Q: The target is bacterial phosphoribosyl-AMP cyclohydrolase: MSRPTPRTPSPPPSSLDPAVAGRLKRNADGLVAAVAQQYDTGEVLMLGWMDDEALHRTLTTGRCTYWSRSRGEYWVKGDTSGHFQWVKSVALDCDGDTVLVKVDQVGAACHTGDRTCFDSGQLALDG

The starting nanobody, numbered sequentially along its chain, is: QVQLVESGGGSVQAGGSLRLSCAASGSLASLNTMGWYRQAPGKQRELVAAIDSLRSTAYADFVKGRFTISRDNAKNTVYLQMNSLKPEDTAVYYCKAQRIVLGTHLSVEDYWGQGTQVTVSS

Backbone model:
């Protein structure tokens, strides 16, 4: 006789709601992409990265919190610059590997001083 | 329902100080982020300072260390201590609070006070 399979759910991450955590498709570093979009204009402001705890903090504080791959630490958008991101909504994409955070962005989203991190990097399209 | 009640506005000479208070009243869930905005005549409303439930703060560049935001979580009250006031600080100051409820969806509710006038004479 085969052993019965337990029907217990997986243990949740320490902070993030297990129902949300179970929907994430994390990369090899345990991260999902996070796209910040201005809630009323629709402009794409920046892309950052979140692990489970960063997403948890974003959901519970209303401040976008990211994981810095280069510094190995969490950072809250606007703590240094005052360019605060008020969270308006958070959604997963269909695969769960990307988070869309609709925000009310105070001032510039990019450390360059630009409104978006994509403003200075436009590429020519060849016809 | 959350109602925000502002106090502490008024008139002051340049170089003076004022302390604004904003108390949330009514039946409350825990408020997540609170802060202050201001609007001078003919200008857009702009952030002055914000403080979240973890007491992390953000200040606009024009503050330059002159203002300090703090909160009393037990009273759901935020304070703005304004020192070294300048005539350009003259504006209506609005309290903002955000409530976030996690369930099957994130639910975000923004609340605004009615505003309190701050006038700084030269």
């Amino acid at each position: 006789m085969s052993r019965p399979t337990p029907r217990t759910p997986s243990p949740p991450p320490s902070s993030l709601d297990p129902a949300v955590a179970g929907r994430l498709k994390r990369n090899a570093d345990g991260l999902v992409a996070a796209v910040a979009q201005q809630y009323d204009t629709g402009e794409v402001l920046m892309l950052g990265w979140m692990d489970d705890e960063a997403l948890h903090r974003t959901l519970t504080t209303g401040r976008c919190t990211y994981w810095s791959r280069s510094r190995g630490e969490y950072w809250v958008k606007g703590d240094t610059s005052g360019h605060f991101q008020w969270v308006k909504s958070v959604a997963l994409d269909c695969d769960g590997d990307t988070v869309l955070v609709k925000v009310d962005q105070v001032g510039a989203a990019c450390h360059t001083g630009d409104r978006t991190c994509f403003d200075s990097g436009q590429l020519a399209l060849d016809g | 329902q959350v109602q925000l009640v502002e106090s502490g506005g008024g008139s002051v000479q340049a170089g003076g100080s004022l302390r604004l208070s904003c108390a949330a009243s009514g039946s409350l869930a825990s408020l997540n982020t609170m802060g202050w905005y201001r609007q001078a005549p003919g200008k857009q409303r702009e952030l002055v300072a914000a403080i979240d439930s973890l007491r992390s703060t953000a200040y606009a560049d024009f503050v330059k260390g002159r203002f300090t935001i703090s909160r009393d979580n037990a009273k759901n009250t935020v304070y703005l201590q304004m020192n070294s006031l300048k005539p350009e600080d003259t504006a209506v100051y609005y309290c903002k609070a955000q409530r976030i409820v996690l369930g099957t969806h994130l639910s975000v509710e923004d609340y605004w006070g009615q505003g309190t006038q701050v006038t700084v004479s030269s």

A: All structures and outcomes here are computed predictions, with no measurements behind them.

Q: The first step changes the binder's CDR2 with Leu54→Phe and Thr57→Asp. Leu54 rests against target Thr61, and Thr57 grazes target Asp79. Is binding lower or higher afterwards?

A: Lower, by prediction, so the starting design remains the running best. No reliable bound structure emerges, and neither change can be singled out.

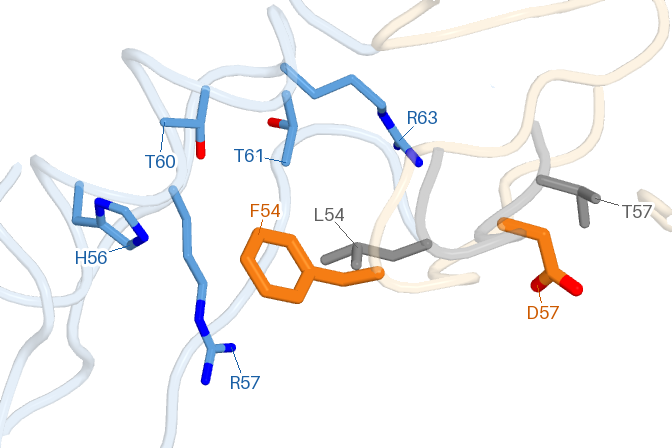
Leu54→Phe and Thr57→Asp near target Thr61 and Arg63, with old side chains gray, new ones orange and target residues blue. These views use one predicted model apiece and draw its polar contacts as dashes; a bond that most other predictions lack is treated as absent in the text.

Q: In CDR3, Leu102 lies against target Leu59. What is the expected effect of Leu102→Asp?

A: It is expected to diminish binding, so leucine stays. The pose is uncertain, but a charged carboxylate probably makes a poor partner for the target's nonpolar leucine.

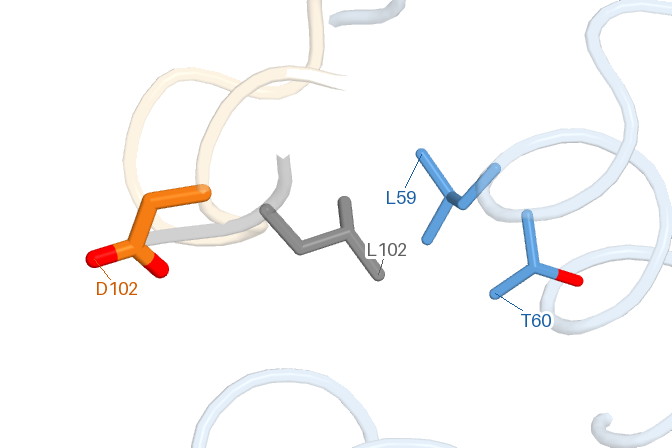
Leu102→Asp beside target Leu59 and Thr60.

Q: How would you categorise Thr57→Arg with the CDR3 changes Leu106→Tyr and Asp110→Glu? Thr57 skims target Asp79, Leu106 meets target Leu59, Ser89 and Val90, and Asp110 forms a salt bridge with target Lys88.

A: As affinity-enhancing in the model, and all three enter the running best. Tyr106 adds target Val87 to leucine's contacts, Glu110 keeps the salt bridge, and Arg57 only brushes target Arg63 and Asp79. The larger ring may cover its patch better, though its contribution is not isolated.

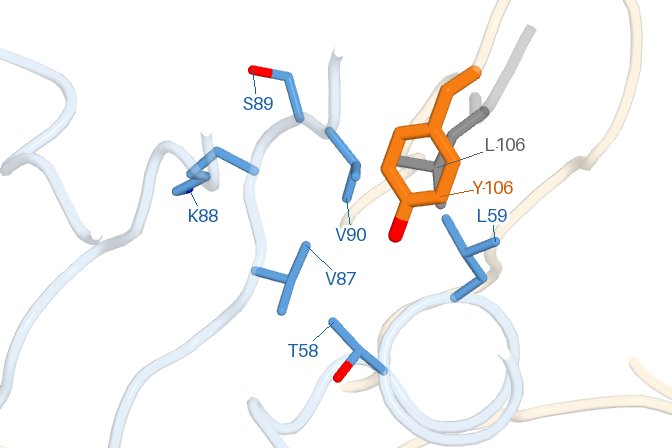
Leu106→Tyr among target Leu59, Val87, Ser89 and Val90.

Q: Asn32 in CDR1 contacts target Thr60 and Thr61, hydrogen-bonding to the former's backbone. Tyr59 in CDR2 grazes target Ser81 and Gly82. Would Asn32→Gly with Tyr59→Phe be preferred over the running best?

A: Yes, it is predicted to bind better, and both carry forward. Each new residue touches the same neighbours lightly. Binder Thr33 gains a backbone-to-backbone hydrogen bond with target Thr61, while binder Asp52 loses its salt bridge to target Arg63. Glycine's flexibility may let CDR1 settle, but either change could be responsible.

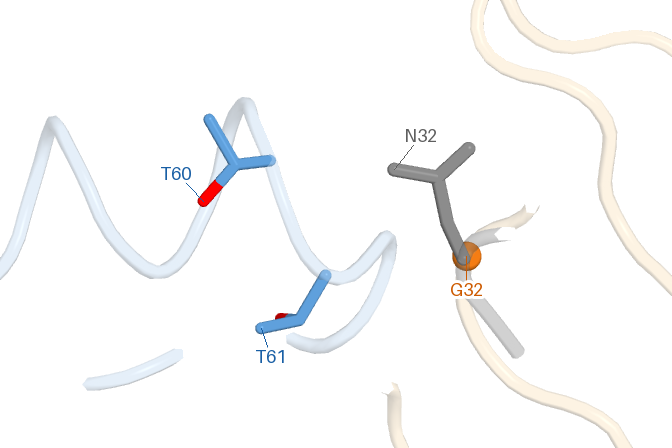
Asn32→Gly beside target Thr60 and Thr61.

Q: Ala58 in CDR2 sits against target Phe84. Tyr106 hydrogen-bonds to target Leu59's backbone and covers the patch around target Val90, while Glu110 pairs with target Lys88. Is binding lower or higher after Ala58→Glu, Tyr106→Trp and Glu110→Pro?

A: Much lower, as modelled, and none is kept. There is no dependable pose. Each could hurt: glutamate brings charge to an aromatic contact, tryptophan lacks tyrosine's hydroxyl, and proline cannot form a salt bridge.

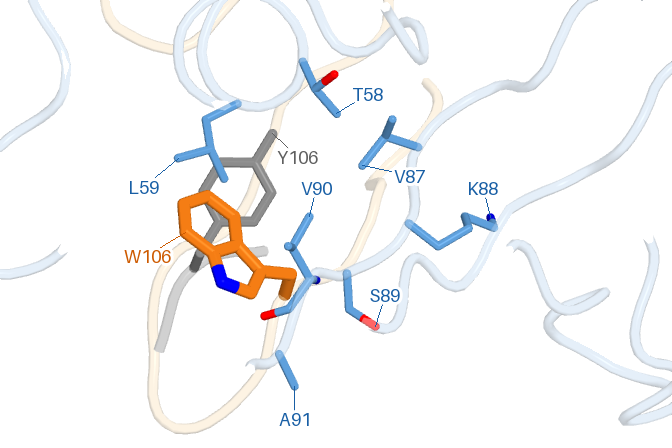
Tyr106→Trp laid onto the earlier design's pose, near target Leu59, Val87 and Val90.

Q: What should I expect from Ala58→Glu alone, at that contact with target Phe84?

A: Sharply diminished binding is predicted, so alanine stays. This change suffices for a large loss, leaving the effects of its earlier companions unresolved. No trustworthy structure results, but a longer, charged side chain plausibly fits badly against the ring.

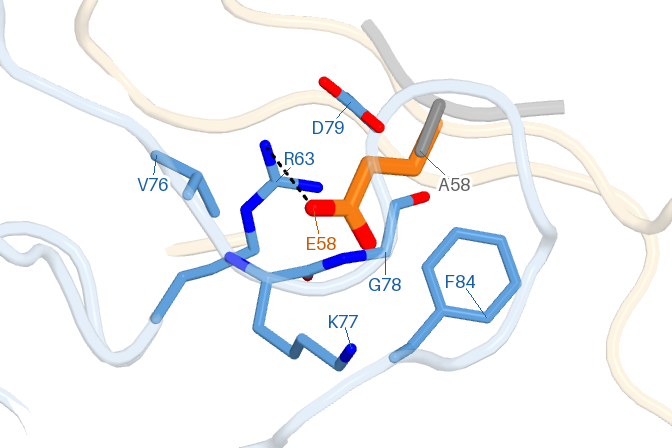
Ala58→Glu near target Arg63, Asp79 and Phe84.

Q: Thr33 in CDR1 hydrogen-bonds to target Thr61's backbone and leans on target Arg63 and Trp86. Which category does Thr33→Ser fall into?

A: Strongly affinity-enhancing, by prediction, and it joins the running best. Ser33 keeps the hydrogen bonds and lies against target Phe84 and Trp86. Binder Ala50 gains contact with target Trp86, while target Arg63 recovers its salt bridge to binder Asp52 and gains a backbone hydrogen bond with binder Ser56. Some contacts lapse, including binder Leu47 with target Phe84 and binder Tyr106 with target Val87. Removing threonine's methyl group probably permits a closer fit while preserving the hydroxyl.

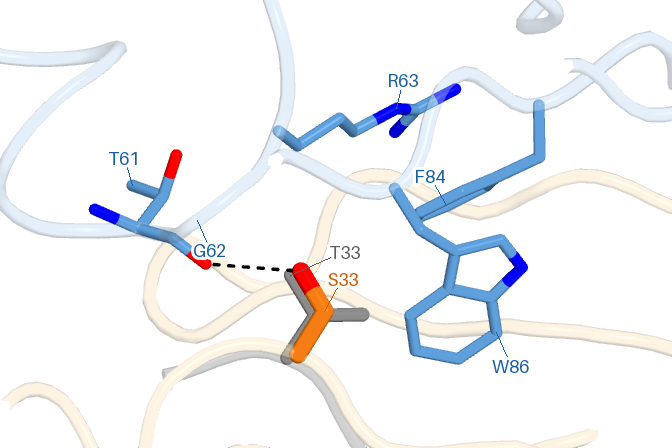
Thr33→Ser among target Thr61, Arg63, Phe84 and Trp86.

Q: Ile51 in CDR2 scarcely reaches target Phe84, and Val108 in CDR3 rests on target Val87 and Lys88. Would Ile51→Leu with Val108→Trp be preferred?

A: No, the running best is predicted to bind far better and stands. The variant has no clear pose. Tryptophan may be too bulky against the target strand, or leucine may disturb CDR2.

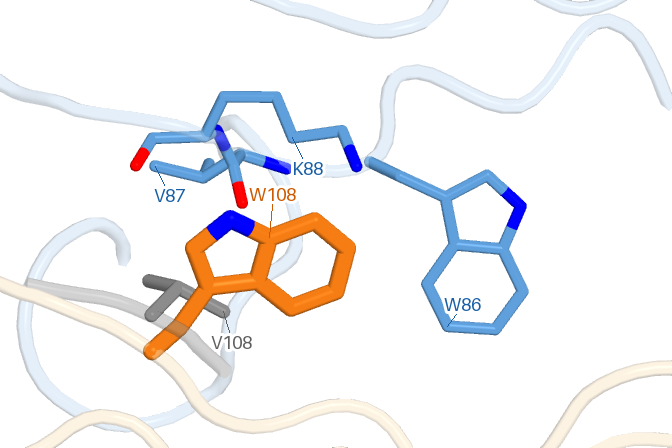
Val108→Trp beside target Trp86, Val87 and Lys88.

Q: Is binding lower or higher after Gly32→Phe, Asp52→Gly and Phe59→Asn? Gly32 skims target Thr60 and Thr61, Asp52 in CDR2 pairs with target Arg63, and Phe59 brushes target Ser81 and Gly82.

A: Computed binding is much lower, and all three are dropped. Without a reliable structure, I can only suspect the missing salt bridge or crowding where a ring replaces glycine.

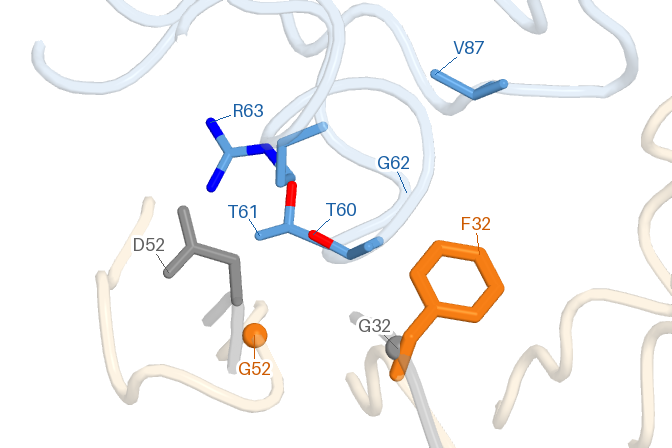
Gly32→Phe and Asp52→Gly near target Thr60, Thr61 and Arg63.

Q: In CDR3, Ile100 grazes target Leu59, Thr60 and Gly62. Tyr106 engages target Leu59 and Val90, and Val108 meets target Val87 and Lys88. What is the expected effect of Ile100→Val, Tyr106→Arg and Val108→Ala?

A: They are expected to diminish binding greatly, so the running best is unchanged. The placement is uncertain, but shrinking two nonpolar side chains and putting charge beside a hydrophobic patch probably undermines the loop's packing.

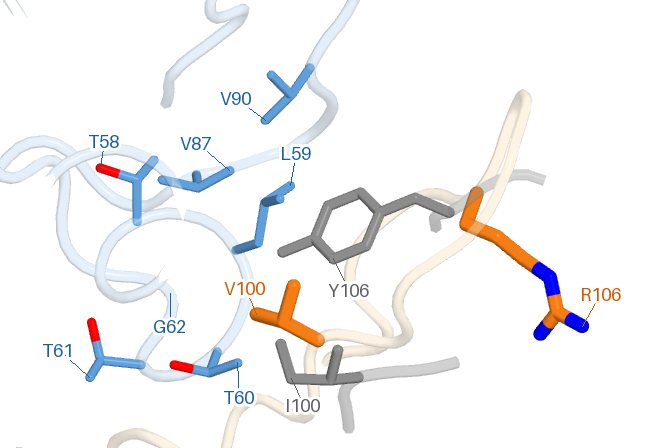
Tyr106→Arg and Ile100→Val near target Leu59, Gly62 and Val90.

Q: Ser56 in CDR2 hydrogen-bonds to target Arg63 and Asp79, with a backbone hydrogen bond to that arginine too. How would you categorise Ser56→Ala?

A: As strongly affinity-reducing in the model, so serine stays. No convincing pose emerges. Alanine lacks only the hydroxyl, which suggests that a polar group matters here.

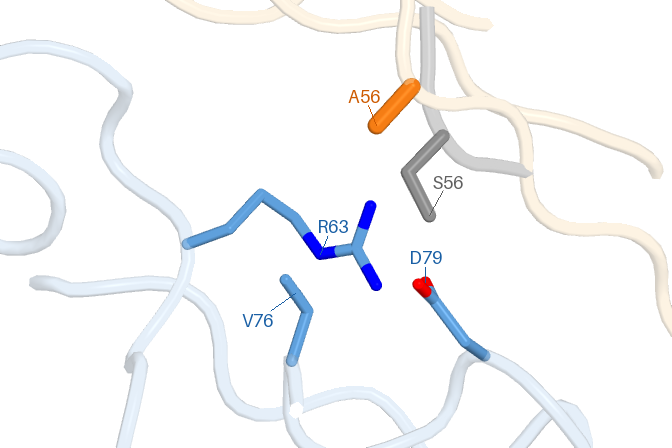
Ser56→Ala beside target Arg63, Val76 and Asp79.

Q: Would Ala58→Gln, replacing the methyl against target Phe84, be preferred over the running best?

A: No, the running best has far better predicted binding and is retained. The new contacts are unresolved. Since neutral glutamine and charged glutamate both fare badly, size is the likelier problem.

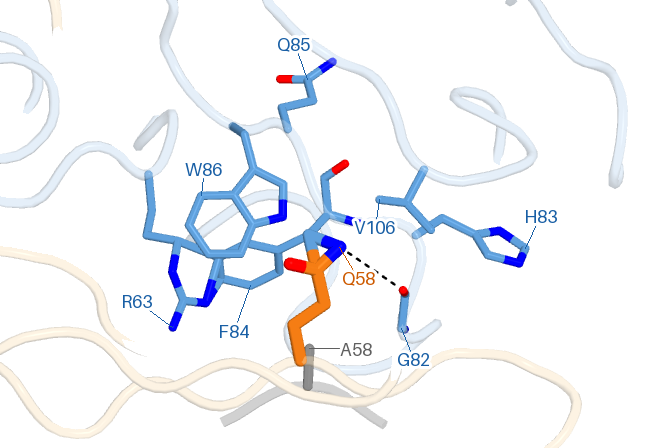
Ala58→Gln near target Arg63, Phe84 and Trp86.

Q: In CDR1, Gly32 brushes target Thr60 and Thr61, Ser33 engages target Thr61, Phe84 and Trp86, and Gly35 just reaches that tryptophan. Is binding lower or higher after Gly32→Asn, Ser33→Asn and Gly35→Ala?

A: Much lower, by prediction, and none carries forward. Asn32 remains peripheral. Asn33 still hydrogen-bonds to target Thr61, but loses the backbone-to-backbone bond and the contact with target Phe84. Ala35 now presses on target Trp86, while binder Tyr37 stops packing there and binder Ser56 loses its backbone bond to target Arg63. The added bulk may shift the interface, outweighing new contacts in CDR3.

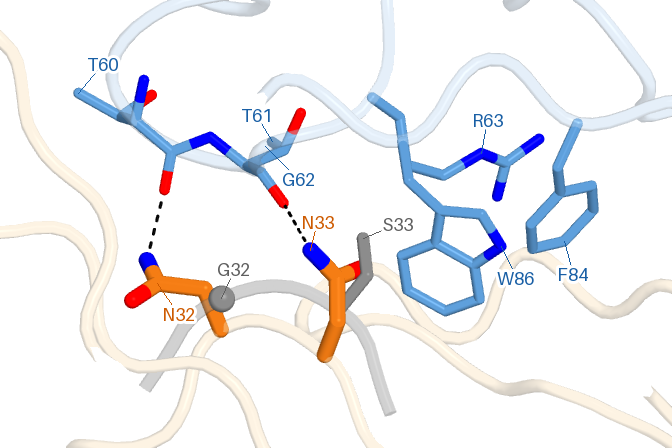
Ser33→Asn and Gly32→Asn near target Thr60, Thr61, Phe84 and Trp86.

Q: What effect is expected from Gly32→Ser, Ser33→Ile and Arg57→His? Gly32 and Ser33 start with those same contacts, and binder Arg57 lightly touches target Arg63 and Asp79.

A: Binding is expected to fall steeply, so these are discarded. No pose is dependable. Isoleucine adds bulk and removes the hydroxyl at position 33, a plausible cause, though the other changes may contribute.

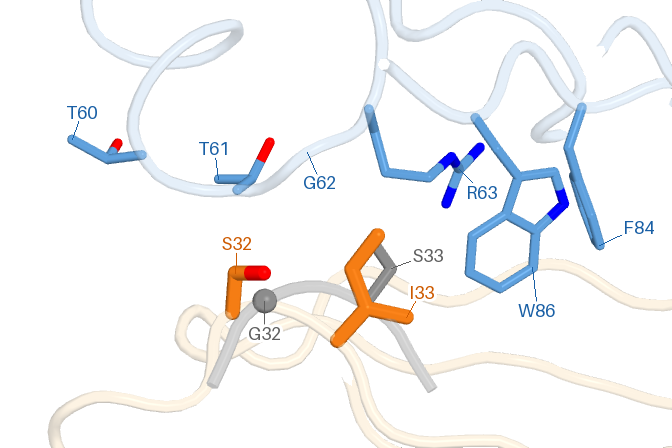
Ser33→Ile and Gly32→Ser near target Thr61, Phe84 and Trp86.

Q: Which category fits Ser56→Asn, at the serine that hydrogen-bonds to target Arg63 and Asp79?

A: Essentially affinity-neutral, as computed, so serine remains. Asn56 keeps only the backbone bond to target Arg63. Serine's other hydrogen bonds therefore seem dispensable, and their loss alone cannot explain the alanine result. Polarity may be what counts, but the contacts do not settle it.

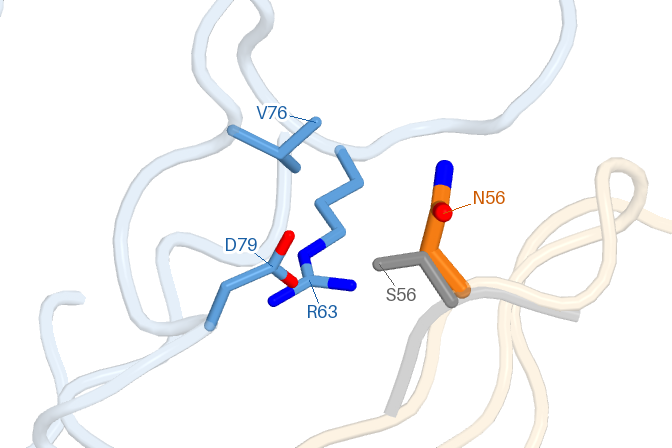
Ser56→Asn beside target Arg63, Val76 and Asp79.

Q: Which design is best overall?

A: The one carrying Asn32→Gly, Thr33→Ser, Thr57→Arg, Tyr59→Phe, Leu106→Tyr and Asp110→Glu. It has a confidently modelled interface and is predicted to bind far better than the start.

Its sequence is: QVQLVESGGGSVQAGGSLRLSCAASGSLASLGSMGWYRQAPGKQRELVAAIDSLRSRAFADFVKGRFTISRDNAKNTVYLQMNSLKPEDTAVYYCKAQRIVLGTHYSVEEYWGQGTQVTVSS

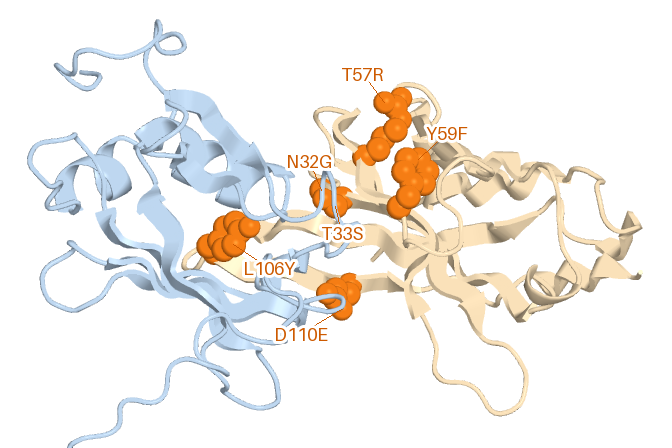
The final complex, with the target pale blue, the binder pale orange and side chains that differ from the start as orange spheres.

Q: What does this target want from a binder?

A: The predictions favor small side chains against target Phe84 and Trp86. The clearest cases are binder Ala58 and Ser33, the latter also hydrogen-bonding to target Thr61's backbone. Binder Tyr37, Ala50, Lys96 and Gln98 surround the tryptophan, though no step varies them.

Near target Arg63, they favor an acidic binder Asp52 and a small polar serine or asparagine at 56. In CDR3, they favor Leu102 over aspartate, Tyr106 against target Leu59 and Val90, a compact Val108 against target Val87, and an acid at 110 for target Lys88. Support for 52, 106, 108 and 110 is less direct, because they only change in combinations.

They disfavor long side chains at 58, alanine at 56 and extra bulk at 33, and probably also charge beside target Leu59.